Let's start with the two partners. The target is a DUF4312 family protein from Stecheria intestinalis, and the sequence we work with may be one domain of it. The binder is a minibinder of 94 residues.

The target reads: MQDQLLKTMKRSYEVTASGDKYVNVVGSLFNQMRSKAYEDLGGKPLINLKAEEVYFEDVKVNKYTERFLFLFWPREKKDFTIKARIMVVIDYLDLKEEDIK

The starting binder reads: DEEEEESASPRRREIMKLLGEMKKIRKGKPSKLFKSKDGINKYLAFVFNLYEAAEKLRALIDDDDDDEDIMEEVEKIFDYIDDQLEEIFEALIN

Predicted starting complex, target first:
């Protein structure tokens, strides 16, 4: 008889994403992390995923100022690349493979 | 505040639950004083968790015009996240 189905584990995932808005970069980083968590679970149901700490290991900002001095229409463009390590607390159901199928 | 809960569809009930969770996470935001690297890393975790809550809610209401007010709150959260990340980045490089 199974006594404890709900289990918790901690994982550290390294993910990298780029974009022109911080919130979109965060979304990409999170999706990569979620995919890695699903792979680690091997088909076991994911119940909850909570970031405990996020470390920015590398942040690159490419600022482009398109200055047409003749036109005076500067356009400031930003492209962010963030490499992050995310410490995640994962709650999952520790089902046996035969119970999943 | 007195909120009377009516009988609602399972989908509507889940939307209201996720909305409450998103608001609870935002209310519990950590200090922004960034007194240590540990404080910054935990604030970034708060931002990531808030993003997840908002995205779950958005996914449920994305195709439903009946929830315009809730979609507006989700969009405000995404804007808030973007502003907070910009502020954190400026603090880290300066």
């Amino acid at each position: 008889m199974q006594d404890q189905l709900l289990k918790t584990m901690k994982r550290s995932y390294e993910v990298t994403a780029s974009g022109d808005k911080y919130v979109n970069v965060v979304g990409s980083l999170f999706n990569q992390m979620r995919s890695k968590a699903y792979e680690d679970l091997g088909g076991k149901p994911l119940i909850n995923l909570k970031a405990e700490e996020v470390y920015f290991e590398d942040v690159k900002v490419n600022k482009y100022t398109e200055r047409f001095l003749f036109l005076f229409w500067p356009r400031e463009k930003k492209d962010f690349t963030i490499k992050a390590r995310i410490m995640v607390v994962i709650d999952y159901l520790d089902l046996k493979e035969e119970d999943i199928k | 505040d007195e909120e009377e809960e009516e009988s609602a569809s399972p989908r509507r009930r889940e939307i209201m639950k996720l909305l409450g969770e998103m608001k609870k996470i935002r209310k519990g935001k950590p200090s922004k004083l960034f007194k240590s690297k540990d404080g910054i890393n935990k604030y970034l975790a708060f931002v990531f968790n808030l993003y997840e809550a908002a995205e779950k809610l958005r996914a449920l209401i994305d195709d439903d015009d009946d929830d315009e007010d809730i979609m507006e709150e989700v969009e405000k959260i995404f804007d808030y996240i973007d502003d907070q990340l910009e502020e954190i980045f400026e603090a880290l490089i300066n």

The binder meets the target with two of its helices, helix 2 and helix 3. They lie against a greasy patch built from a target helix, running from Y22 to N31, and from nearby strands that supply residues such as A51, V54, F56, V59 and I86.

On binder helix 2, F48 sits among target V26, L29, V54 and I86, and Y51 covers V23, V26 and G27. A45 tucks against A51, E52 and E53, while L44 leans on V54 and F56. Around that grease are polar contacts: binder N41 pairs backbone to backbone with target V54, N49 hydrogen-bonds to the backbone of A51, K42 forms a salt bridge with E53, and E52 forms one with R34. Binder D38 sits close to target E53, two negative charges facing each other.

On binder helix 3, F78, I81, L85 and F89 line up along target V23, Y22, V26 and V59. D82 hydrogen-bonds to the backbone of Y22 and V23, and E86 reaches K78. Helix 1 makes no steady contact with the target.

Everything here, structures and binding effects alike, is computed rather than measured, and could be wrong. We compare each mutant with the template, meaning the best design so far, and you may like to guess each result before I give it.

The first mutant is A45I, on helix 2. A45 is a small residue resting on target A51, E52 and E53. In the model, A45I renders the binder less sticky toward the target, so the template stays as it is. I45 still touches E52 and E53 but loses A51, and nearby F48 lets go of L29. L92 and I93 pick up new contacts with F56 and V59, without rescuing the result. My inference is that the larger side chain is too bulky for this close spot.

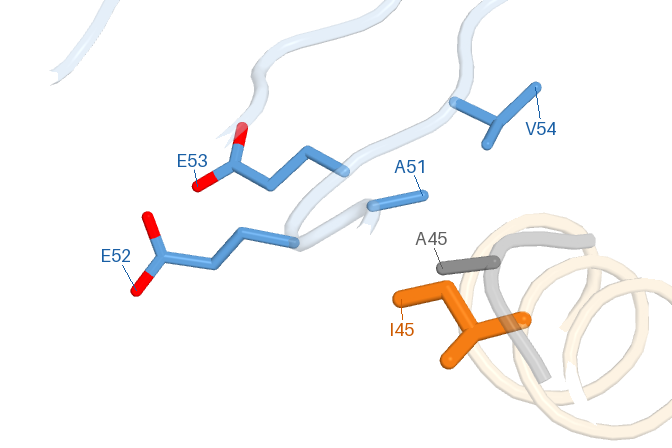
A45I on the binder, with target residues A51, E52, E53 and V54; the old side chain is gray, the new one orange and the target blue. Each close-up shows one of several predicted models, with close polar atoms joined by dashes; the text follows the consensus of the predictions, so the two can differ.

Next, a double mutant: A45H on helix 2 with L85I on helix 3. A45 has the contacts we just saw, and L85 packs against target Y22 and V26. Relative to the template, predicted binding deteriorates, and by a large margin. We keep the template. The model no longer settles on a trustworthy placement, so there are no new contacts to read. Histidine is also much bulkier than alanine, which may hurt here, but the two mutations can't be separated.

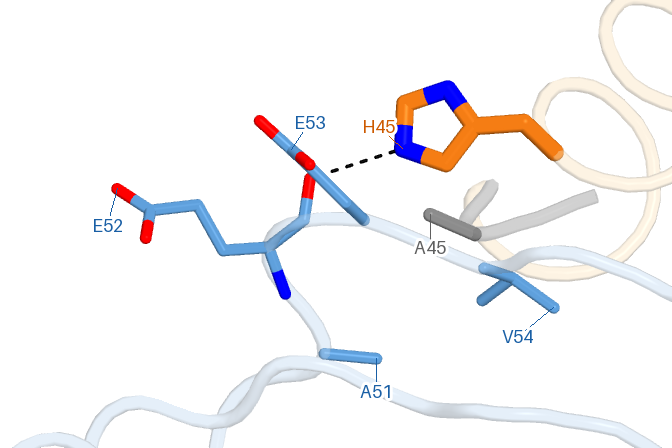
A45H on the binder, with target residues A51, E52, E53 and V54.

Now K42N on helix 2 together with D82F on helix 3. K42 holds its salt bridge with target E53, and D82 hydrogen-bonds through its side chain to the backbone of Y22 and V23. If both were made, binding would probably be compromised, so neither is carried forward. Again the predicted pose can't be trusted in detail. One plausible factor is that phenylalanine's side chain cannot form the hydrogen bonds that aspartate makes, though K42N may share the blame.

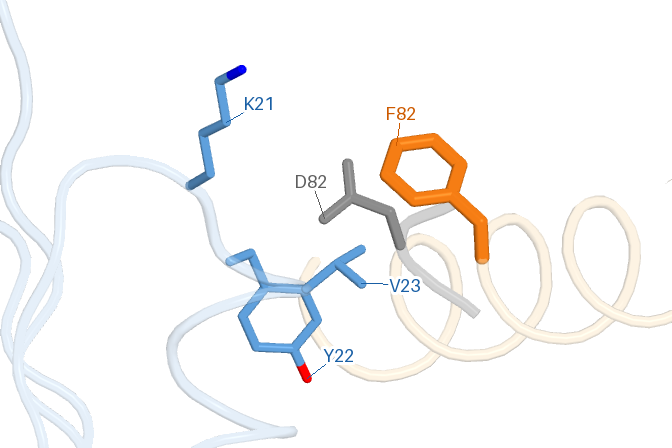
D82F on the binder, with target residues K21, Y22 and V23.

The next mutant puts a hydroxyl on two rings: F48Y on helix 2 and F89Y on helix 3. F48 packs on target V26, L29, V54 and I86, and F89 on Y22 and V59. For this binder, the pair is predicted to hinder binding badly, and the template stands. The modelled complex loses its clear arrangement. A likely reason is that these mostly greasy surroundings give a polar hydroxyl a poor home, but we can't say which tyrosine does more harm.

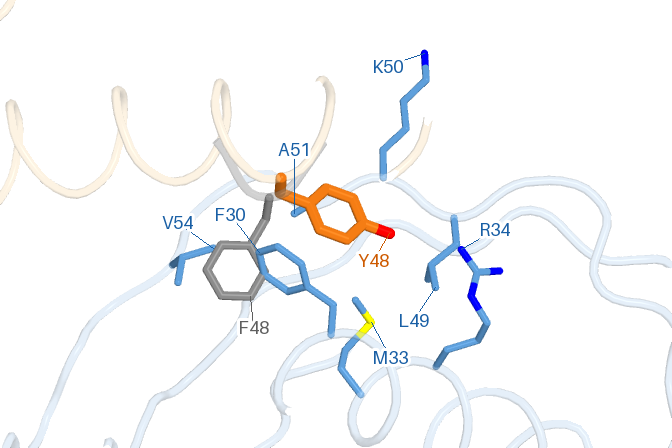
F48Y on the binder, with target residues F30, M33, R34, L49, K50, A51 and V54.

Here is another pair: E52G on helix 2 and F78L on helix 3. E52 touches target F30 and makes the salt bridge with R34, while F78 packs on V23. In the model, the double mutant renders the binder stickier toward the target, so both mutations go into the template. G52 has almost nothing left to offer F30, and the salt bridge is gone; L78 still packs on V23. The contact list doesn't explain a gain. Perhaps that salt bridge was worth little to begin with, but nothing in this mutant tells us which change helps.

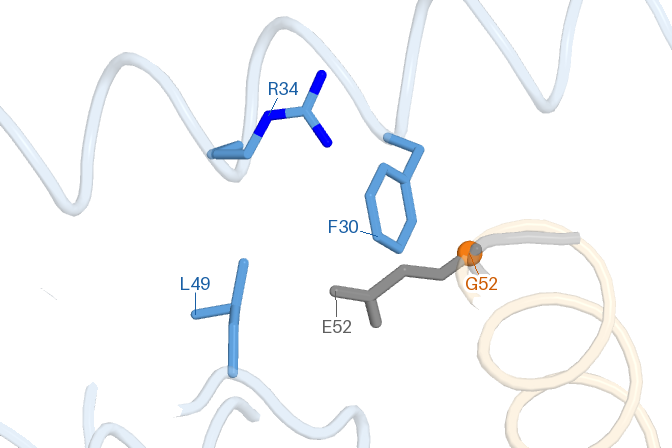
E52G on the binder, with target residues F30, R34 and L49.

On this new template we return to helix 2 with F48I. F48 now packs on target V26, L29, F30, V54 and I86. Relative to the template, predicted binding persists essentially unchanged, and F48 is kept. That is surprising from the contacts, because I48 touches only A51 and V54. I'd infer that a greasy side chain satisfies this position even without the ring, though the contacts alone would have suggested a loss.

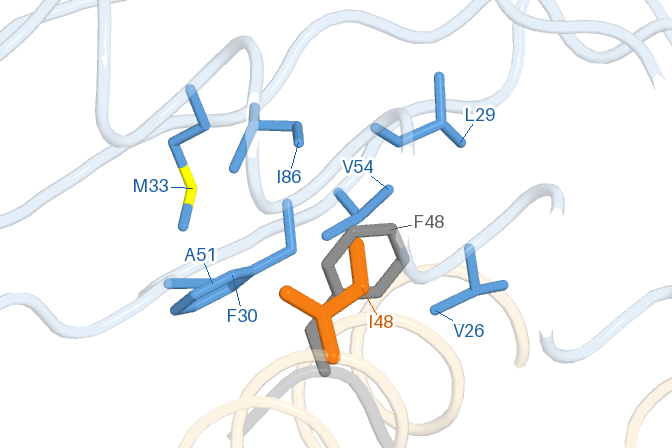
F48I on the binder, with target residues V26, L29, F30, M33, A51, V54 and I86.

Next is K42R, one positive charge for another on helix 2. K42 makes the salt bridge with target E53. If K42R were made, predicted binding would probably be untouched, and the template keeps its lysine. R42 has no lasting contact with the target in the model, yet nothing is lost overall. So the exact salt bridge may matter little here, at least while the positive charge remains.

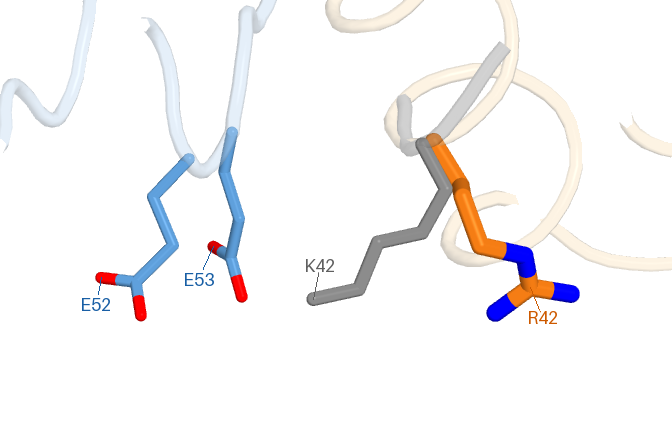
K42R on the binder, with target residues E52 and E53.

Now two larger or longer side chains arrive together: Y51W on helix 2 and L85M on helix 3. Y51 covers target V23, V26, G27 and F30, and L85 packs on Y22 and V26. For this binder, the pair is predicted to help binding, and both mutations join the template. W51 keeps V26, G27 and F30 but gives up V23. M85 keeps both of its partners and adds F56. The longer, flexible methionine reaching more of the greasy patch is a reasonable explanation, but tryptophan's broad ring may contribute too, and the two aren't tested apart.

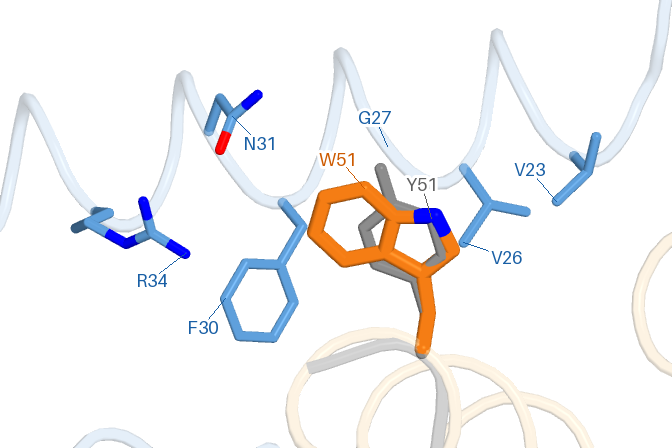
Y51W on the binder, with target residues V23, V26, G27, F30, N31 and R34.

The next mutant, L78F on helix 3, puts back the ring that the starting design had. L78 packs on target V23. In the model, L78F renders the binder no more or less sticky toward the target, so L78 stays. F78 packs on V23 just as leucine does. Either side chain seems to cover the valine well enough. This also hints that, in the earlier pair, E52G brought more of the gain than F78L, although the template has changed since then.

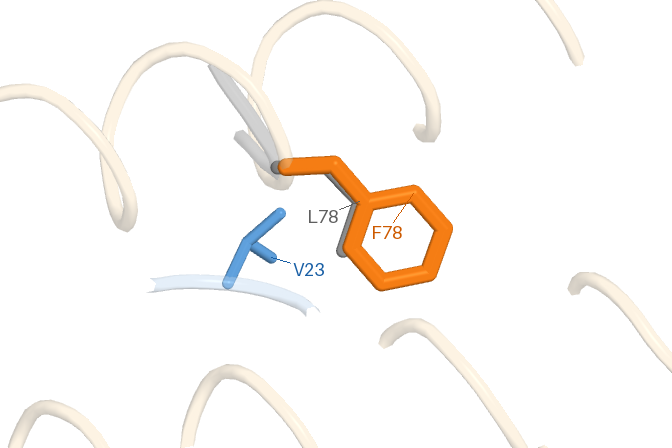
L78F on the binder, with target residue V23.

One position recalls an earlier question: D82Q on helix 3. D82 hydrogen-bonds to the backbone of target Y22 and V23 and packs on V23. Relative to the template, predicted binding persists about as before, and D82 is retained. Q82 makes the same backbone hydrogen bonds and also rests on Y22. The inference is that hydrogen bonding matters more here than the negative charge.

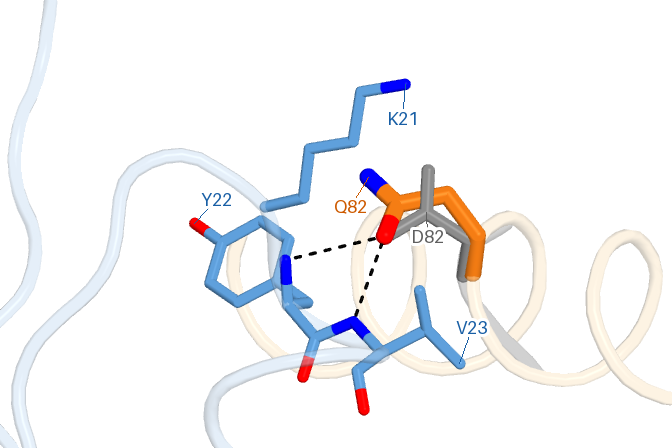
D82Q on the binder, with target residues K21, Y22 and V23.

Next comes L78I with E86N, both on helix 3. L78 packs on target V23, and E86 now packs on Y22. If these were made, predicted binding would probably be compromised, so neither is adopted. Yet I78 still meets V23 and N86 still meets Y22. The contacts don't account for the drop, and with two changes made at once I won't assign it to either.

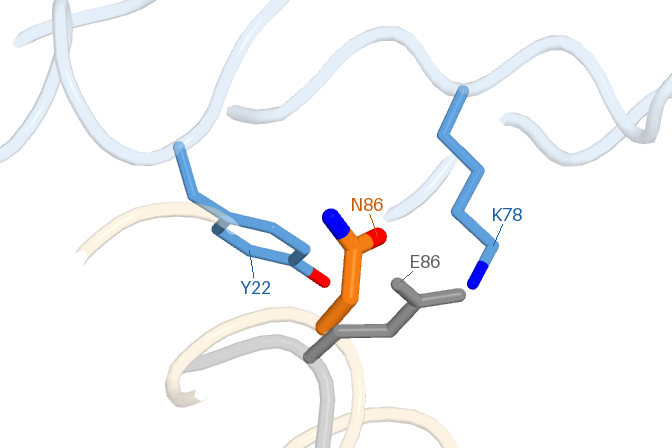
E86N on the binder, with target residues Y22 and K78.

L78S tests the same position alone. L78 packs on target V23, as before. For this binder, L78S is predicted to hinder binding, and leucine remains. S78 has only a faint contact with V23, and although N49 gains K50, that doesn't make up for it. Serine is small and polar, so it probably covers the greasy valine poorly, where leucine and phenylalanine both manage.

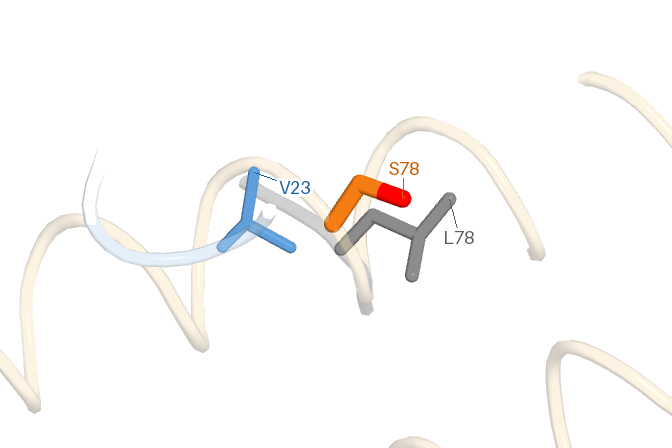
L78S on the binder, with target residue V23.

Now E55F on helix 2 and I81M on helix 3. E55 has no steady partner on the target, while I81 packs on V23. In the model, the double mutant renders the binder far less sticky toward the target, and the template is unchanged. The pose becomes too uncertain to read. Perhaps the added greasy ring at 55 is unwelcome where no partner was waiting for it, but the change at I81 could be just as responsible.

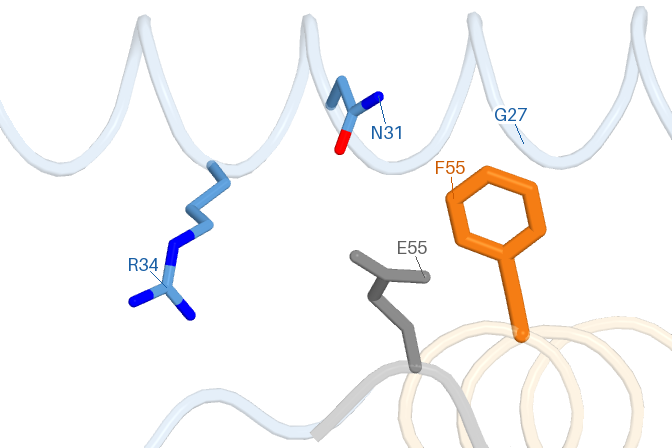
E55F on the binder, with target residues G27, N31 and R34.

F89I, on helix 3, stands alone. F89 packs on target Y22, V59, V61 and F80. Relative to the template, predicted binding improves, and F89I is carried forward. I89 keeps Y22 and V59, gains F56, and drops V61 and F80. So this is not a matter of touching more residues. A compact, branched greasy side chain may simply fit this spot better than a large flat ring.

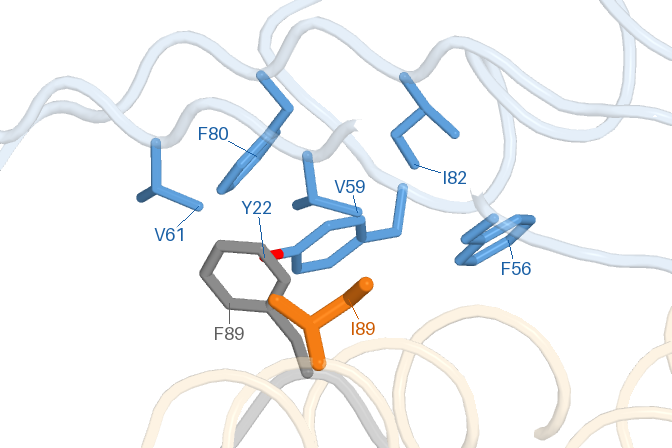
F89I on the binder, with target residues Y22, F56, V59, V61, F80 and I82.

The next pair is I15A on helix 1 and M85F on helix 3. I15 has no steady target contact, whereas M85 packs on Y22, V26 and F56. If both were made, predicted binding would probably be compromised, so the template keeps I15 and M85. F85 holds all three partners and adds I82, but binder F48 loses F56. The stiffer ring may disturb its neighbor, though trimming I15 could also cost something inside the binder.

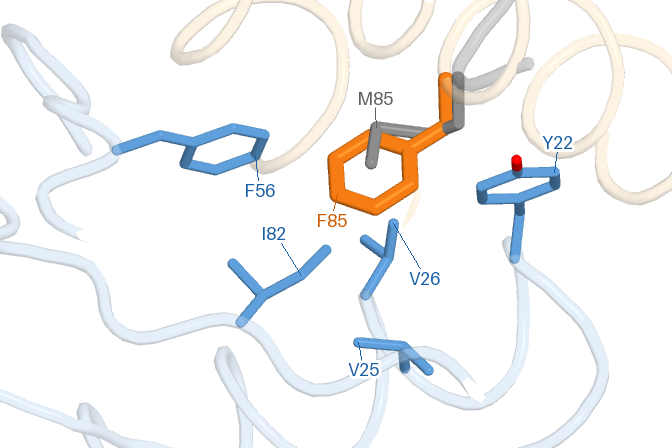
M85F on the binder, with target residues Y22, V25, V26, F56 and I82.

Tyrosine returns at position 48, this time in F48Y with E86L. F48 packs on target V26, L29, F30, V54, F56 and I86, and E86 packs on Y22. For this binder, the combination is predicted to hinder binding strongly, and it is dropped. No dependable pose emerges. The hydroxyl in greasy company is again a plausible culprit, but tyrosine has once more arrived with a partner, so E86L can't be cleared.

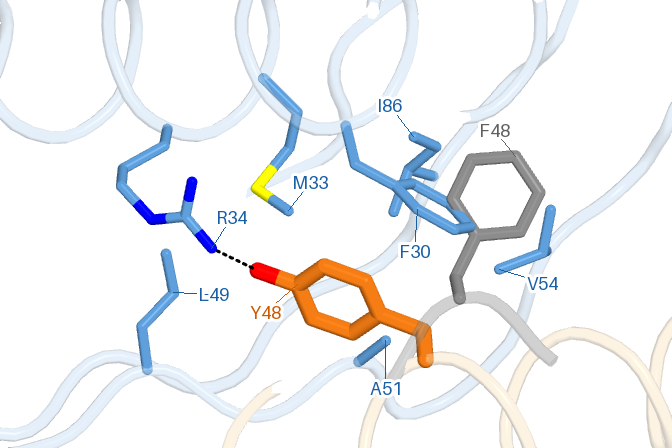
F48Y on the binder, with target residues F30, M33, R34, L49, A51, V54 and I86.

I25N takes us to helix 1, away from the target. I25 makes no steady contact with it. In the model, I25N renders the binder less sticky toward the target, and isoleucine stays. N25 doesn't touch the target either, so the interface contacts offer no direct explanation. A possible one is that a polar side chain here weakens the binder's own packing.

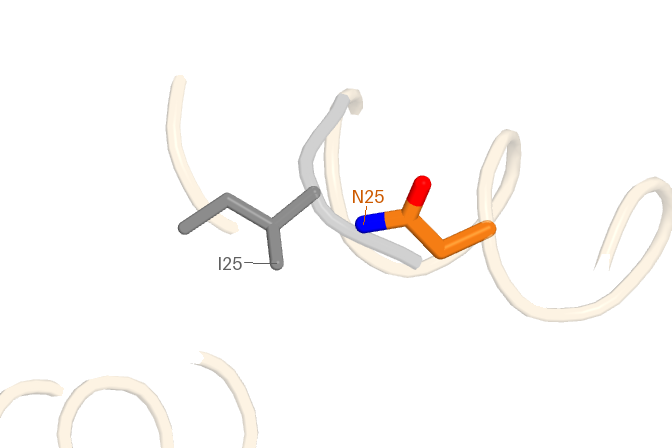
I25N, with the old binder laid onto the new pose; no target residue is close enough to be drawn.

M16L is also on helix 1, and M16 likewise has no steady target contact. Relative to the template, predicted binding persists much as it was, and M16 is kept. L16 doesn't reach the target either. Swapping one greasy side chain for another of similar size probably changes little here.

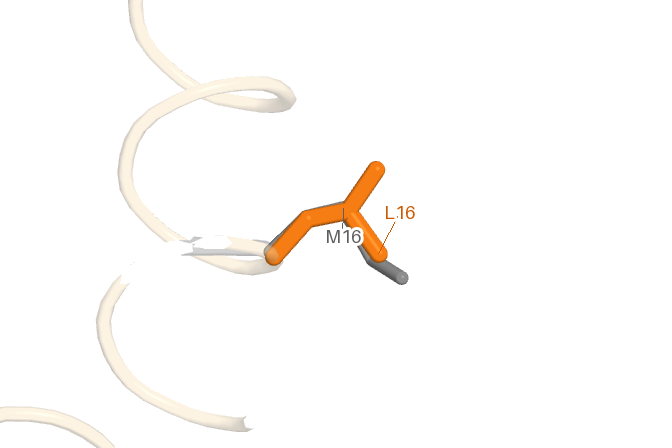
M16L on the binder; no target residue is close enough to be drawn.

Next, M85F meets a different companion, I93L, with both on helix 3. M85 packs on target Y22, V26 and F56, while I93 only grazes V61. If the pair were made, predicted binding would probably be compromised, so the template holds. F85 again adds I82, and L93 now packs properly on V61. More contact, then, but no benefit. With two different partners, M85F has come with a loss both times, which makes the rigid ring a suspect without proving it.

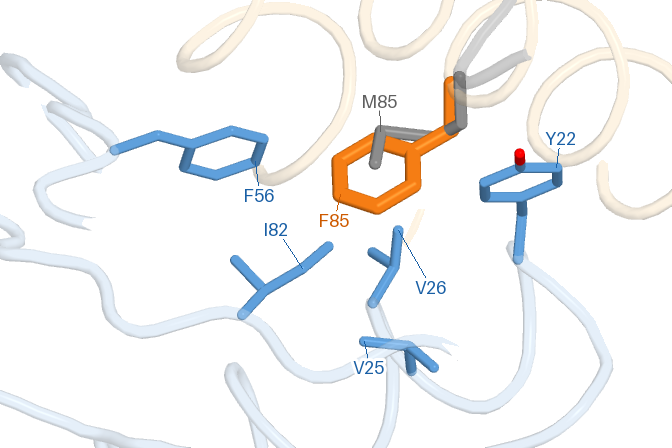
M85F on the binder, with target residues Y22, V25, V26, F56 and I82.

The best design overall is therefore the template as F89I left it. It carries E52G, F78L, Y51W, L85M and F89I, and its predicted binding is far better than that of the starting design.

Its sequence reads: DEEEEESASPRRREIMKLLGEMKKIRKGKPSKLFKSKDGINKYLAFVFNLWGAAEKLRALIDDDDDDEDIMEEVEKILDYIDDQMEEIIEALIN

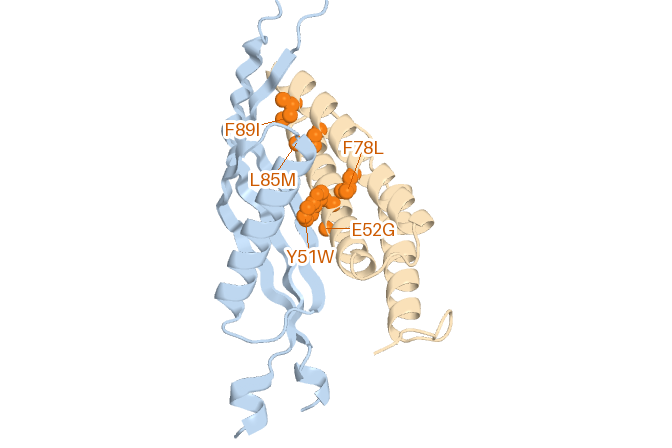
The whole final complex, with the target in pale blue, the binder in pale orange, and the side chains that differ from the start as orange spheres.

So what does this target want from a binder? The predictions favor greasy side chains, fitted to each spot, facing the target helix from Y22 to F30 and the strand residues V54, F56 and V59.

At position 45, keep the side chain small: isoleucine does worse alone, and histidine does much worse in company. At 48, stay greasy. Phenylalanine and isoleucine look equivalent, while tyrosine appears only in badly losing pairs. At 51, a broad tryptophan belongs to a winning pair, as does methionine at 85. Phenylalanine at 85 is best avoided for now, with the caution that it was never tried alone.

At 78, leucine or phenylalanine covers V23, and serine falls short. Isoleucine there is unresolved, because E86N came with it. At 89, compact isoleucine is favored over phenylalanine. At 82, choose a side chain that can hydrogen-bond to the backbone of Y22 and V23; aspartate and glutamine both serve.

Charge seems to matter less. Arginine replaces lysine at 42 without a predicted cost, and the salt bridge from E52 to target R34 disappears in a pair that improves. N41, L44 and N49 also hold steady contacts in the final model, but they were never varied, so their importance is untested.

Two broader cautions follow. A longer contact list doesn't guarantee better predicted binding, as the mutants with F85 show. And residues that never touch the target can still matter: I25N is predicted to hurt from a distance, so look after the binder's own fold as well as its face.